Refining a minibinder against a MarR family transcriptional regulator

The target is a DNA-binding MarR family transcriptional regulator from the Terrabacteria group, or possibly one domain of it: MAYENTIENRREIIEMIKDLSNYFTNIRDELCEPYGLSSIQAVIILDVYHHPEARRVTDICKRLHKSTNTISPLINRLVEKGYLKKKVSKEDARSTHVFLTDKTKEMASNILVDVSDYTWPFFDSVNDEEFNKVYEALKLLLEVTSEWNI

The starting design is an 85-residue minibinder: SEEEEIFEERLEKAEKLKKRIIKIAKESGDKELAKKLMDKLVELADKIYDFFLGDDDEDDEDIEETLEELLEMIEEAENKYGINQ

Backbone model:
Amino acid sequence: MAYENTIENRREIIEMIKDLSNYFTNIRDELCEPYGLSSIQAVIILDVYHHPEARRVTDICKRLHKSTNTISPLINRLVEKGYLKKKVSKEDARSTHVFLTDKTKEMASNILVDVSDYTWPFFDSVNDEEFNKVYEALKLLLEVTSEWNI
Amino acid sequence: SEEEEIFEERLEKAEKLKKRIIKIAKESGDKELAKKLMDKLVELADKIYDFFLGDDDEDDEDIEETLEELLEMIEEAENKYGINQ
């Protein structure tokens, strides 16, 4: 059965995305609480861990869809706490690169493993056909939205 | 500059290796292997950035050695799980 591309169905898609985002954010908050991290601090650390080849502050801002005014103070606080290090490019002083400290690399790896353990049993409830439908829908949505970088 | 070109080339190599690690993680489901590979990629990227941003001539050979080690680890994992790149 096909759903028509109506304004109401568009709104429903957006609400479903919002609900899922809130669900996973809540899980992340619970998993990060023992580490003393806020959700956004954990997101920044995990983003740097997952993108070691693209760790400029501007890269992080683009991936998280947030301004440098929002991200830079959070990074600075994480540097003050010993979670991150910053280095400024000799070639371009405006280009700031972010490094995980050694203790934070282990913490990031553990948080990532914890989240994976939680979400994998979640997917055990779907058969292969259901899984494929979800995967293809999300892949298409990501492809379409990546062309609209705002 | 030649230094910027080498830096960009190394980051491109790291990105390609990351894609292979992600595929290994997806197809194998081996969480500990995926963590080990990602930790090594992070180590490699740290060296690439430190060399470019930090002291000149810190250790160009060490970057290449780390790259070779990571490549060997990825190839071994691909063989273990029968994964083609």

The site centres on a target loop carrying Pro52, Glu53 and Arg55. On one side are strands bearing Lys87, His97 and Phe99, and on the other are helices bearing Tyr49, His50, Lys105 and Ser109. The binder lays its second helix across this surface, while its first helix reaches the loop.

All structures and binding outcomes here come from computation, and none has been measured. Each round makes substitutions in the parent sequence, meaning the best design so far, and is judged against it.

Round 1. Ala45→Leu enlarges a small side chain on the binder's second helix that rests against target Pro52. With this variant, interaction with the target is predicted to be strongly disfavoured. No reliable bound arrangement emerges, so the reason is an inference: the helix probably lies too close to the loop to admit leucine. Alanine stays.

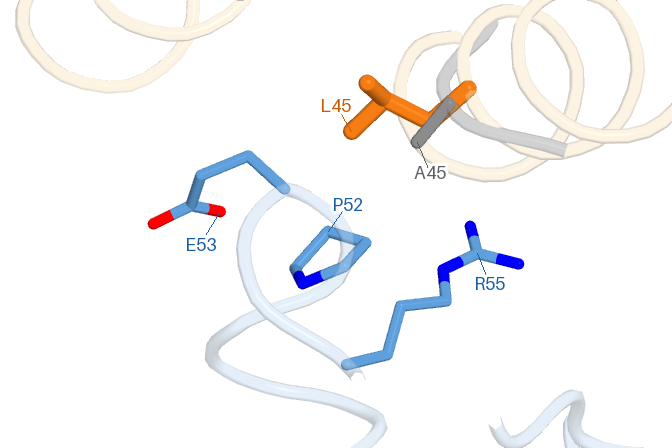
Ala45→Leu beside target Pro52, Glu53 and Arg55, with the old side chain in gray, the new one in orange and target residues in blue. Each close-up shows one of several predicted models, with close polar atoms joined by dashes; the text follows the consensus of the predictions, so the two can differ.

Round 2. Lys31→His, Met38→Leu, Ala45→Glu and Tyr49→Gln arrive together. Binder Lys31 forms a salt bridge with target Asp117, while Met38 and Ala45 touch target Tyr49 and Pro52 respectively. The binder's own Tyr49 hydrogen-bonds to the backbone of target Glu53 and lies against Glu53, Arg55, His97 and Phe99. If these substitutions are applied, binding is expected to fall sharply. The variant cannot be placed with confidence and is dropped. Losing the well-connected aromatic ring is one plausible cause among four.

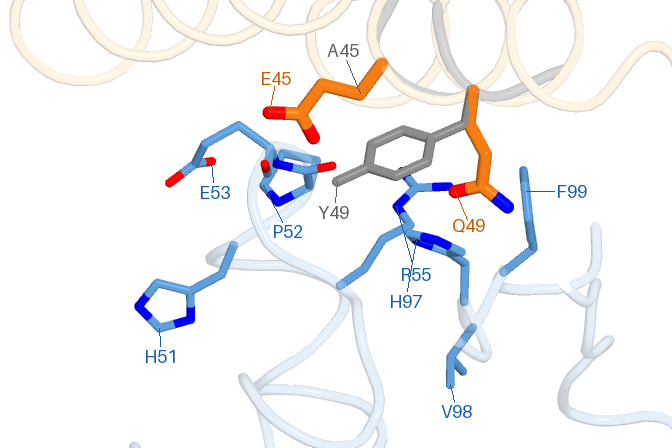
Tyr49→Gln and Ala45→Glu, laid onto the earlier design's pose, near target Pro52, Glu53, Arg55, His97 and Phe99.

Round 3. Tyr49→Trp replaces that same binder tyrosine, and Asp50→Tyr replaces a salt-bridge partner of target Lys87. The pair weakens predicted binding and is not kept. Tryptophan still meets target Arg55, His97 and Phe99, but its backbone hydrogen bond goes to Pro52 instead of Glu53. The new Tyr50 leans on target Lys87 and Phe99. Extra aromatic surface may not repay the lost charge pair and the shifted hydrogen bond.

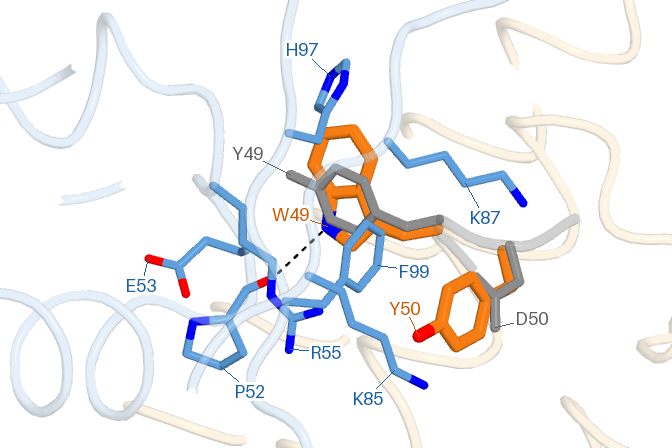
Tyr49→Trp and Asp50→Tyr with target Pro52, Glu53, Arg55, Lys87, His97 and Phe99.

Round 4. The substitutions are Ala14→Glu, Gly29→Pro, Asp46→Glu and Leu53→Phe. Binder Ala14 grazes target Glu53, and Gly29 sits in a loop without steady contact. Asp46 pairs with target Arg55 and Lys105, while Leu53 covers target Lys87, Ser89, His97 and Phe99. The set leaves the modelled hold on the target much looser than that of the parent sequence, which stands. No dependable complex is available to explain this, although longer side chains at two fitted positions could crowd the interface.

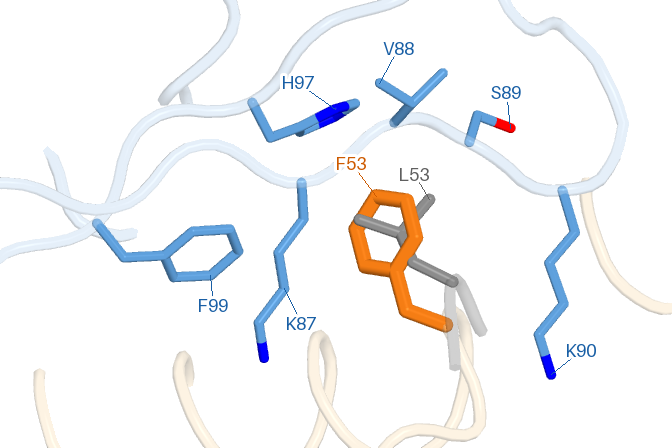
Leu53→Phe among target Lys87, Ser89, His97 and Phe99.

Round 5. Phe52→Gln and Leu53→Asp alter the end of the binder's second helix. Phe52 has no lasting target contact, whereas Leu53 lies on the target's strands. The computed change in binding is an increase, and both substitutions enter the parent sequence. Asp53 touches target Lys87 and hydrogen-bonds to His97, while Gln52 only brushes target Lys90 and Glu91. Elsewhere, binder Leu11 meets target Glu53, Asp50 meets target Phe99, and Lys18 gains a hydrogen bond to target His51. A short carboxylate plausibly suits lysine and histidine neighbours, though its effect is not separated from the glutamine's.

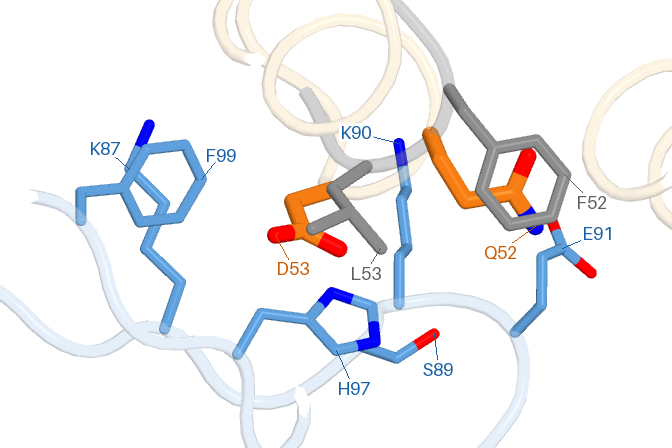
Leu53→Asp and Phe52→Gln with target Lys87, Lys90, Glu91 and His97.

Round 6. This round combines Leu11→Lys, Lys35→Arg, Leu41→Arg and Val42→Phe. Binder Leu11 touches target Glu53, and Lys35 hydrogen-bonds to target Ser109. Leu41 and Val42 both meet target Pro52, with the valine also reaching target Tyr49 and Lys105. In this variant the interaction is predicted to be disfavoured, so the parent sequence stays. Arg41 gains a salt bridge to target Glu53, and Phe42 adds contact with target Leu100. However, Lys11 sits near the like-charged target Arg56, Arg35 loses steady contact, and binder Lys18 loses its hydrogen bonds to target His50 and His51. These costs may outweigh the gains.

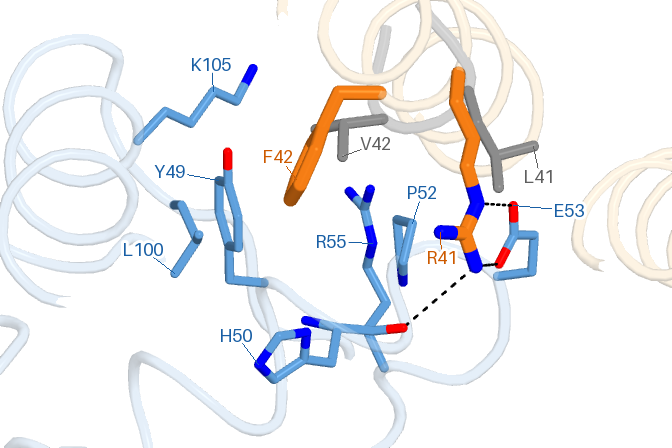
Val42→Phe and Leu41→Arg against target Tyr49, Pro52, Glu53, Leu100 and Lys105.

Round 7. Leu11→Asp, Glu15→Arg, Asp46→Tyr and Asp55→Ala each alter a charge. Binder Leu11 and Glu15 touch target Glu53, Asp46 pairs with target Arg55 and Lys105, and Asp55 pairs with target Lys87. If all four are made, predicted binding drops steeply, and none is retained. The binder finds no convincing placement. Removing two acids that face basic residues is a likely contributor.

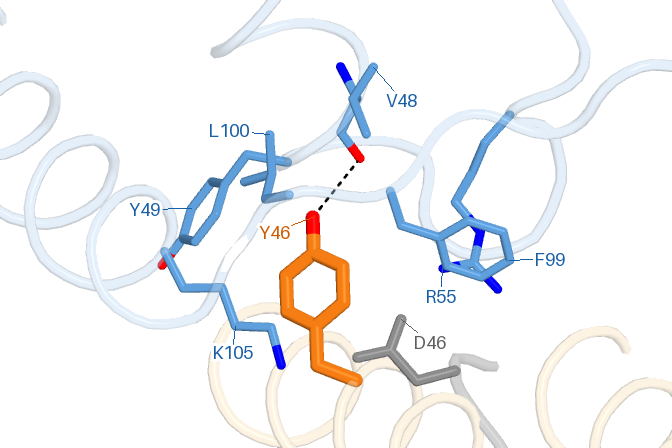
Asp46→Tyr near target Tyr49, Arg55, Phe99 and Lys105.

Round 8. The binder receives Met38→Lys, Ala45→Val, Asp53→Phe and Asn79→Gly. Met38 lies against target Tyr49, His50 and Pro52, Ala45 against target Pro52, and Asp53 against target Lys87 and His97. Asn79, on the third helix, has no steady contact. Together the substitutions greatly weaken computed binding and are discarded. The bound geometry is uncertain and each could contribute, by adding charge to a packed surface, crowding the proline, removing a hydrogen bond or destabilising a helix.

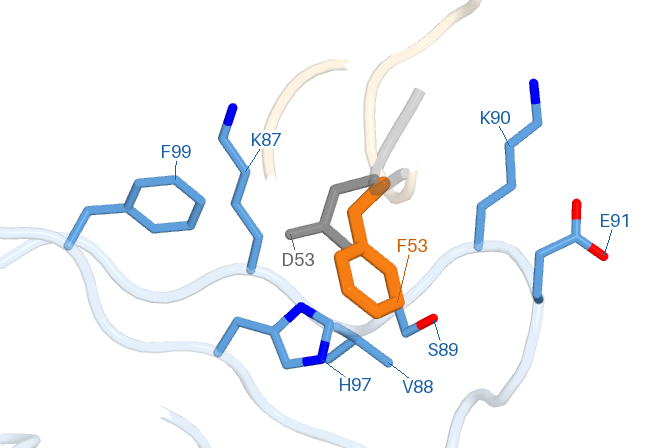
Asp53→Phe, laid onto the earlier design's pose, beside target Lys87, Ser89, His97 and Phe99.

Round 9. Gln52→Tyr changes a binder residue that only skims target Lys90 and Glu91. It leaves the predicted hold on the target about as it was, and glutamine stays. Tyrosine makes only glancing contact with target Ser89, Glu91 and His97, so this position seems peripheral. That hints that Asp53 is the more important substitution of round 5.

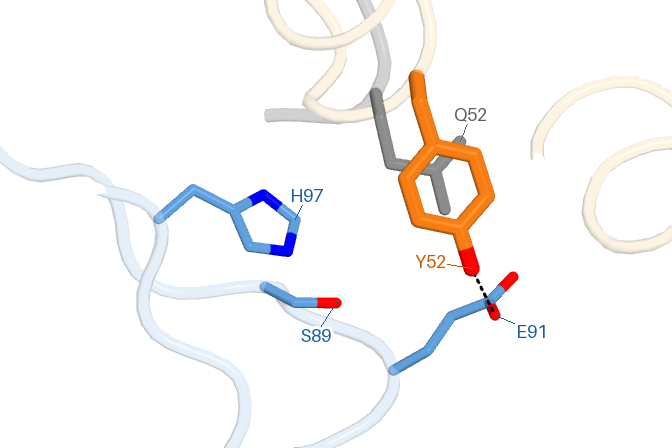
Gln52→Tyr near target Ser89, Glu91 and His97.

Round 10. Ala45→Leu is now tried in the current parent sequence, where alanine still rests on target Pro52. The modelled change in binding is a large decrease, so alanine remains. Leucine reaches target Pro52 and Glu53, but binder Leu11, Met38 and Leu41 lose their contacts with target Glu53, Tyr49 and Pro52 respectively. The larger side chain appears to act as a wedge, lifting other residues off the target.

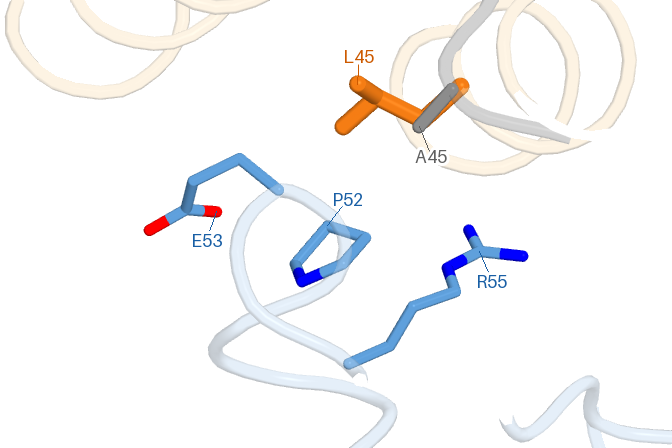
Ala45→Leu against target Pro52, Glu53 and Arg55.

Round 11. Lys18→Gln and Asp53→Thr replace two charged binder residues with neutral polar ones. Lys18 hydrogen-bonds to target His51 and the His50 backbone and forms a salt bridge with target Glu53, while Asp53 hydrogen-bonds to target His97. With this pair, interaction is expected to be heavily disfavoured, and the parent sequence is unchanged. No trustworthy complex results. Polar contacts may be failing in two places at once, but either substitution could dominate.

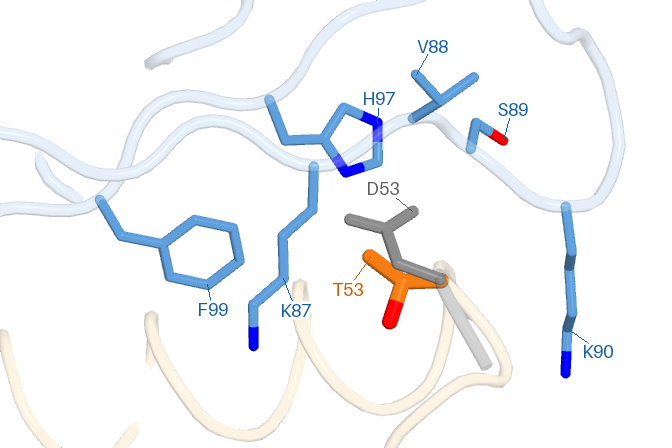
Asp53→Thr among target Lys87, Ser89, His97 and Phe99.

Round 12. Lys18→Glu reverses the binder charge facing target Glu53, and Met38→Arg replaces the side chain lying on target Tyr49, His50 and Pro52. If both are applied, computed binding goes down, so neither is kept. Arg38 hydrogen-bonds to the backbone of target Tyr49 and His50 but no longer touches Pro52. Glu18 loses the lysine's bonds and sits close to target Glu53, where repulsion probably adds to the cost.

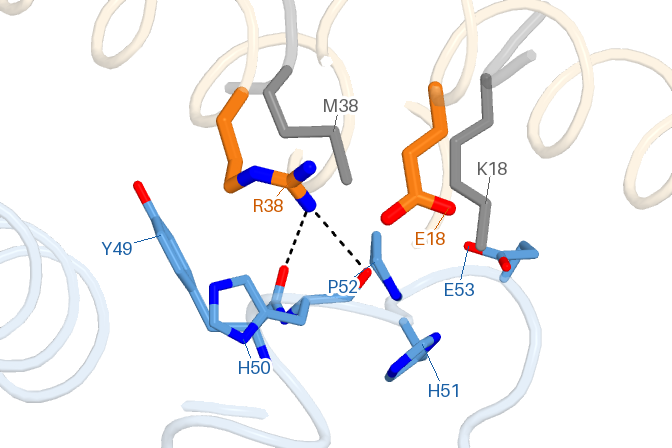
Lys18→Glu and Met38→Arg with target Tyr49, His50, His51, Pro52 and Glu53.

Round 13. Leu11→Phe puts an aromatic ring on the binder's first helix, where leucine touches target Glu53. This substitution severely weakens predicted binding, and leucine stays. With no well-defined complex, contacts cannot explain the result, though the rigid ring may fit poorly beside the target loop.

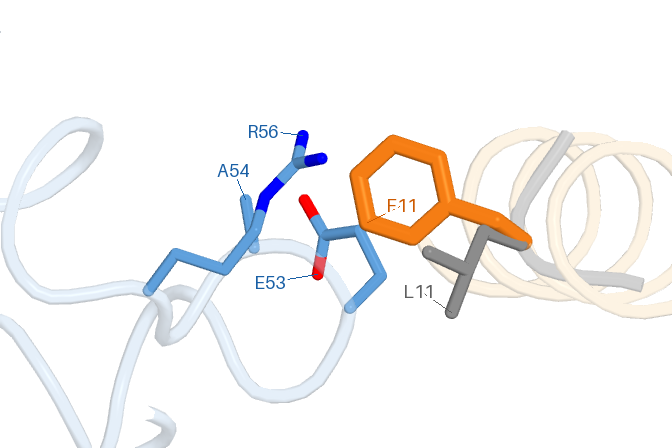
Leu11→Phe beside target Glu53, Ala54 and Arg56.

Round 14. Ala34→Trp puts a large aromatic group early in the binder's second helix, where alanine makes no steady target contact. It leaves the modelled hold on the target tighter and joins the parent sequence. Trp34 settles against Leu112 and Trp120 on a target helix. It probably spans a gap that alanine cannot, burying additional hydrophobic surface.

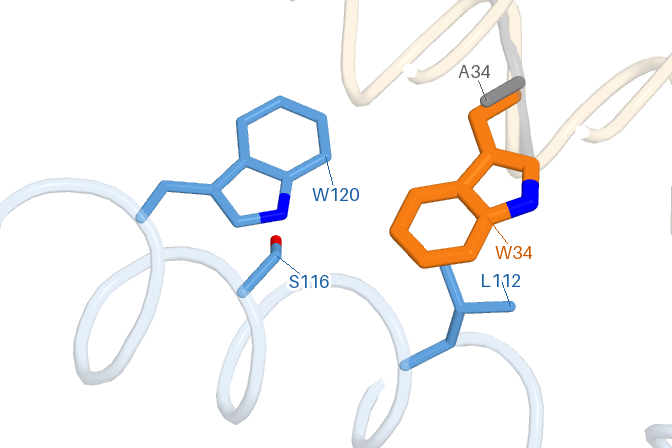
Ala34→Trp, with the old binder laid onto the new pose, near target Leu112, Ser116 and Trp120.

Round 15. Lys18→Asn shortens and neutralises the binder residue bonded to target His50, His51 and Glu53. The computed change in binding is essentially none, and lysine is retained. Asparagine keeps the hydrogen bond to the target His50 backbone and trades the Glu53 salt bridge for a hydrogen bond. A positive charge therefore seems dispensable here, provided suitable hydrogen bonds remain.

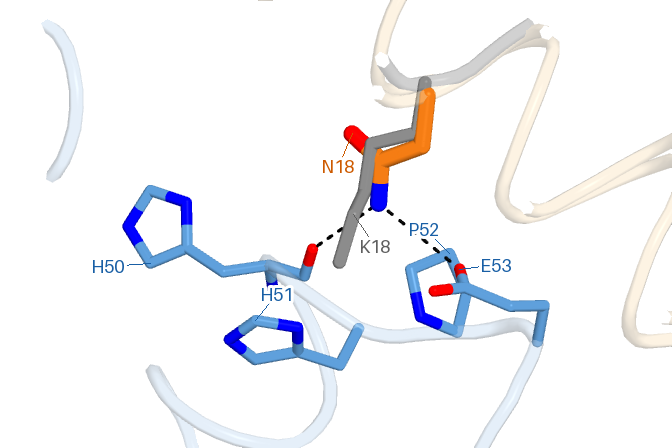
Lys18→Asn with target His50, His51, Pro52 and Glu53.

Round 16. Lys26→Arg, Glu32→Met, Asp56→Glu and Glu58→Val are made together. Binder Glu32 just grazes target Val113, while Lys26 on the first helix and the two loop residues lack steady target contacts. In this variant, interaction is predicted to be favoured, and all four are carried forward. Only Met32 engages the target, lying against Val113. A nonpolar partner should suit valine better than a carboxylate does, although the other substitutions may contribute indirectly.

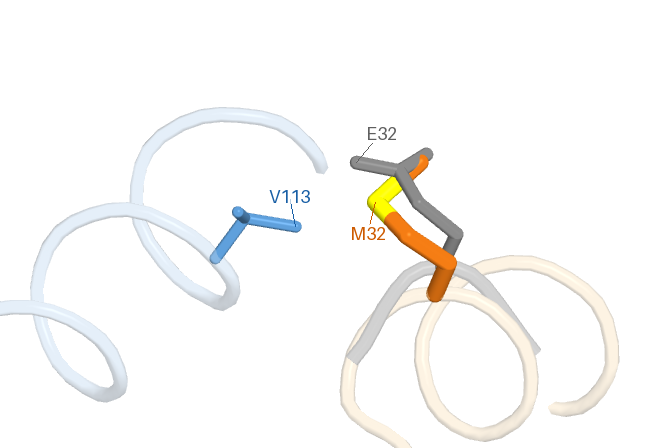
Glu32→Met beside target Val113.

The best design overall comes from round 16 and carries Lys26→Arg, Glu32→Met, Ala34→Trp, Phe52→Gln, Leu53→Asp, Asp56→Glu and Glu58→Val. It is predicted to bind far better than the starting design, through a confidently modelled interface.

Its sequence is: SEEEEIFEERLEKAEKLKKRIIKIARESGDKMLWKKLMDKLVELADKIYDFQDGDEDVDDEDIEETLEELLEMIEEAENKYGINQ

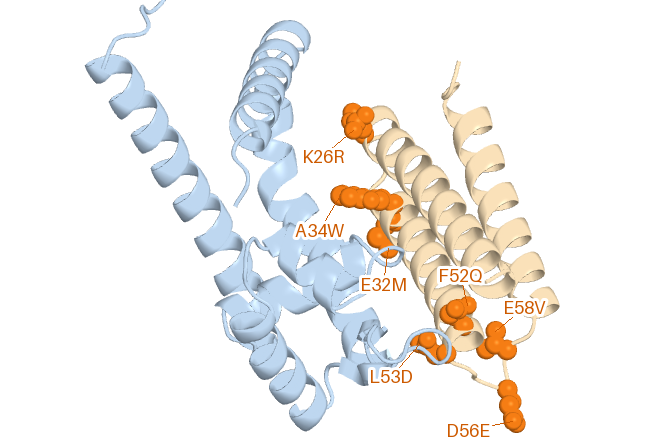
The whole final complex, with the target in pale blue, the binder in pale orange and side chains that differ from the start as orange spheres.

Against this target, the predictions favour a helix fitted closely over target Pro52, with a small alanine at binder position 45 and nonpolar Met38, Leu41 and Val42 alongside. Binder Tyr49 links the target's loop and strands. Acids at binder positions 46, 50 and 55 complement target Arg55, Lys105 and Lys87, and aspartate at 53 hydrogen-bonds to target His97. On the binder's first helix, leucine suits position 11, and either lysine or asparagine suits 18. Hydrophobic bulk is favoured opposite target Leu112, Val113 and Trp120, with tryptophan at binder position 34 and, less certainly, methionine at 32.

The predictions argue most directly against leucine at binder position 45 and phenylalanine at 11. Combined substitutions also caution against replacing binder Tyr49, removing the acids that face basic target residues, or adding an acid beside target Glu53. The favoured approach is to keep the close fit at the loop and add bulk where there is room to reach a hydrophobic surface.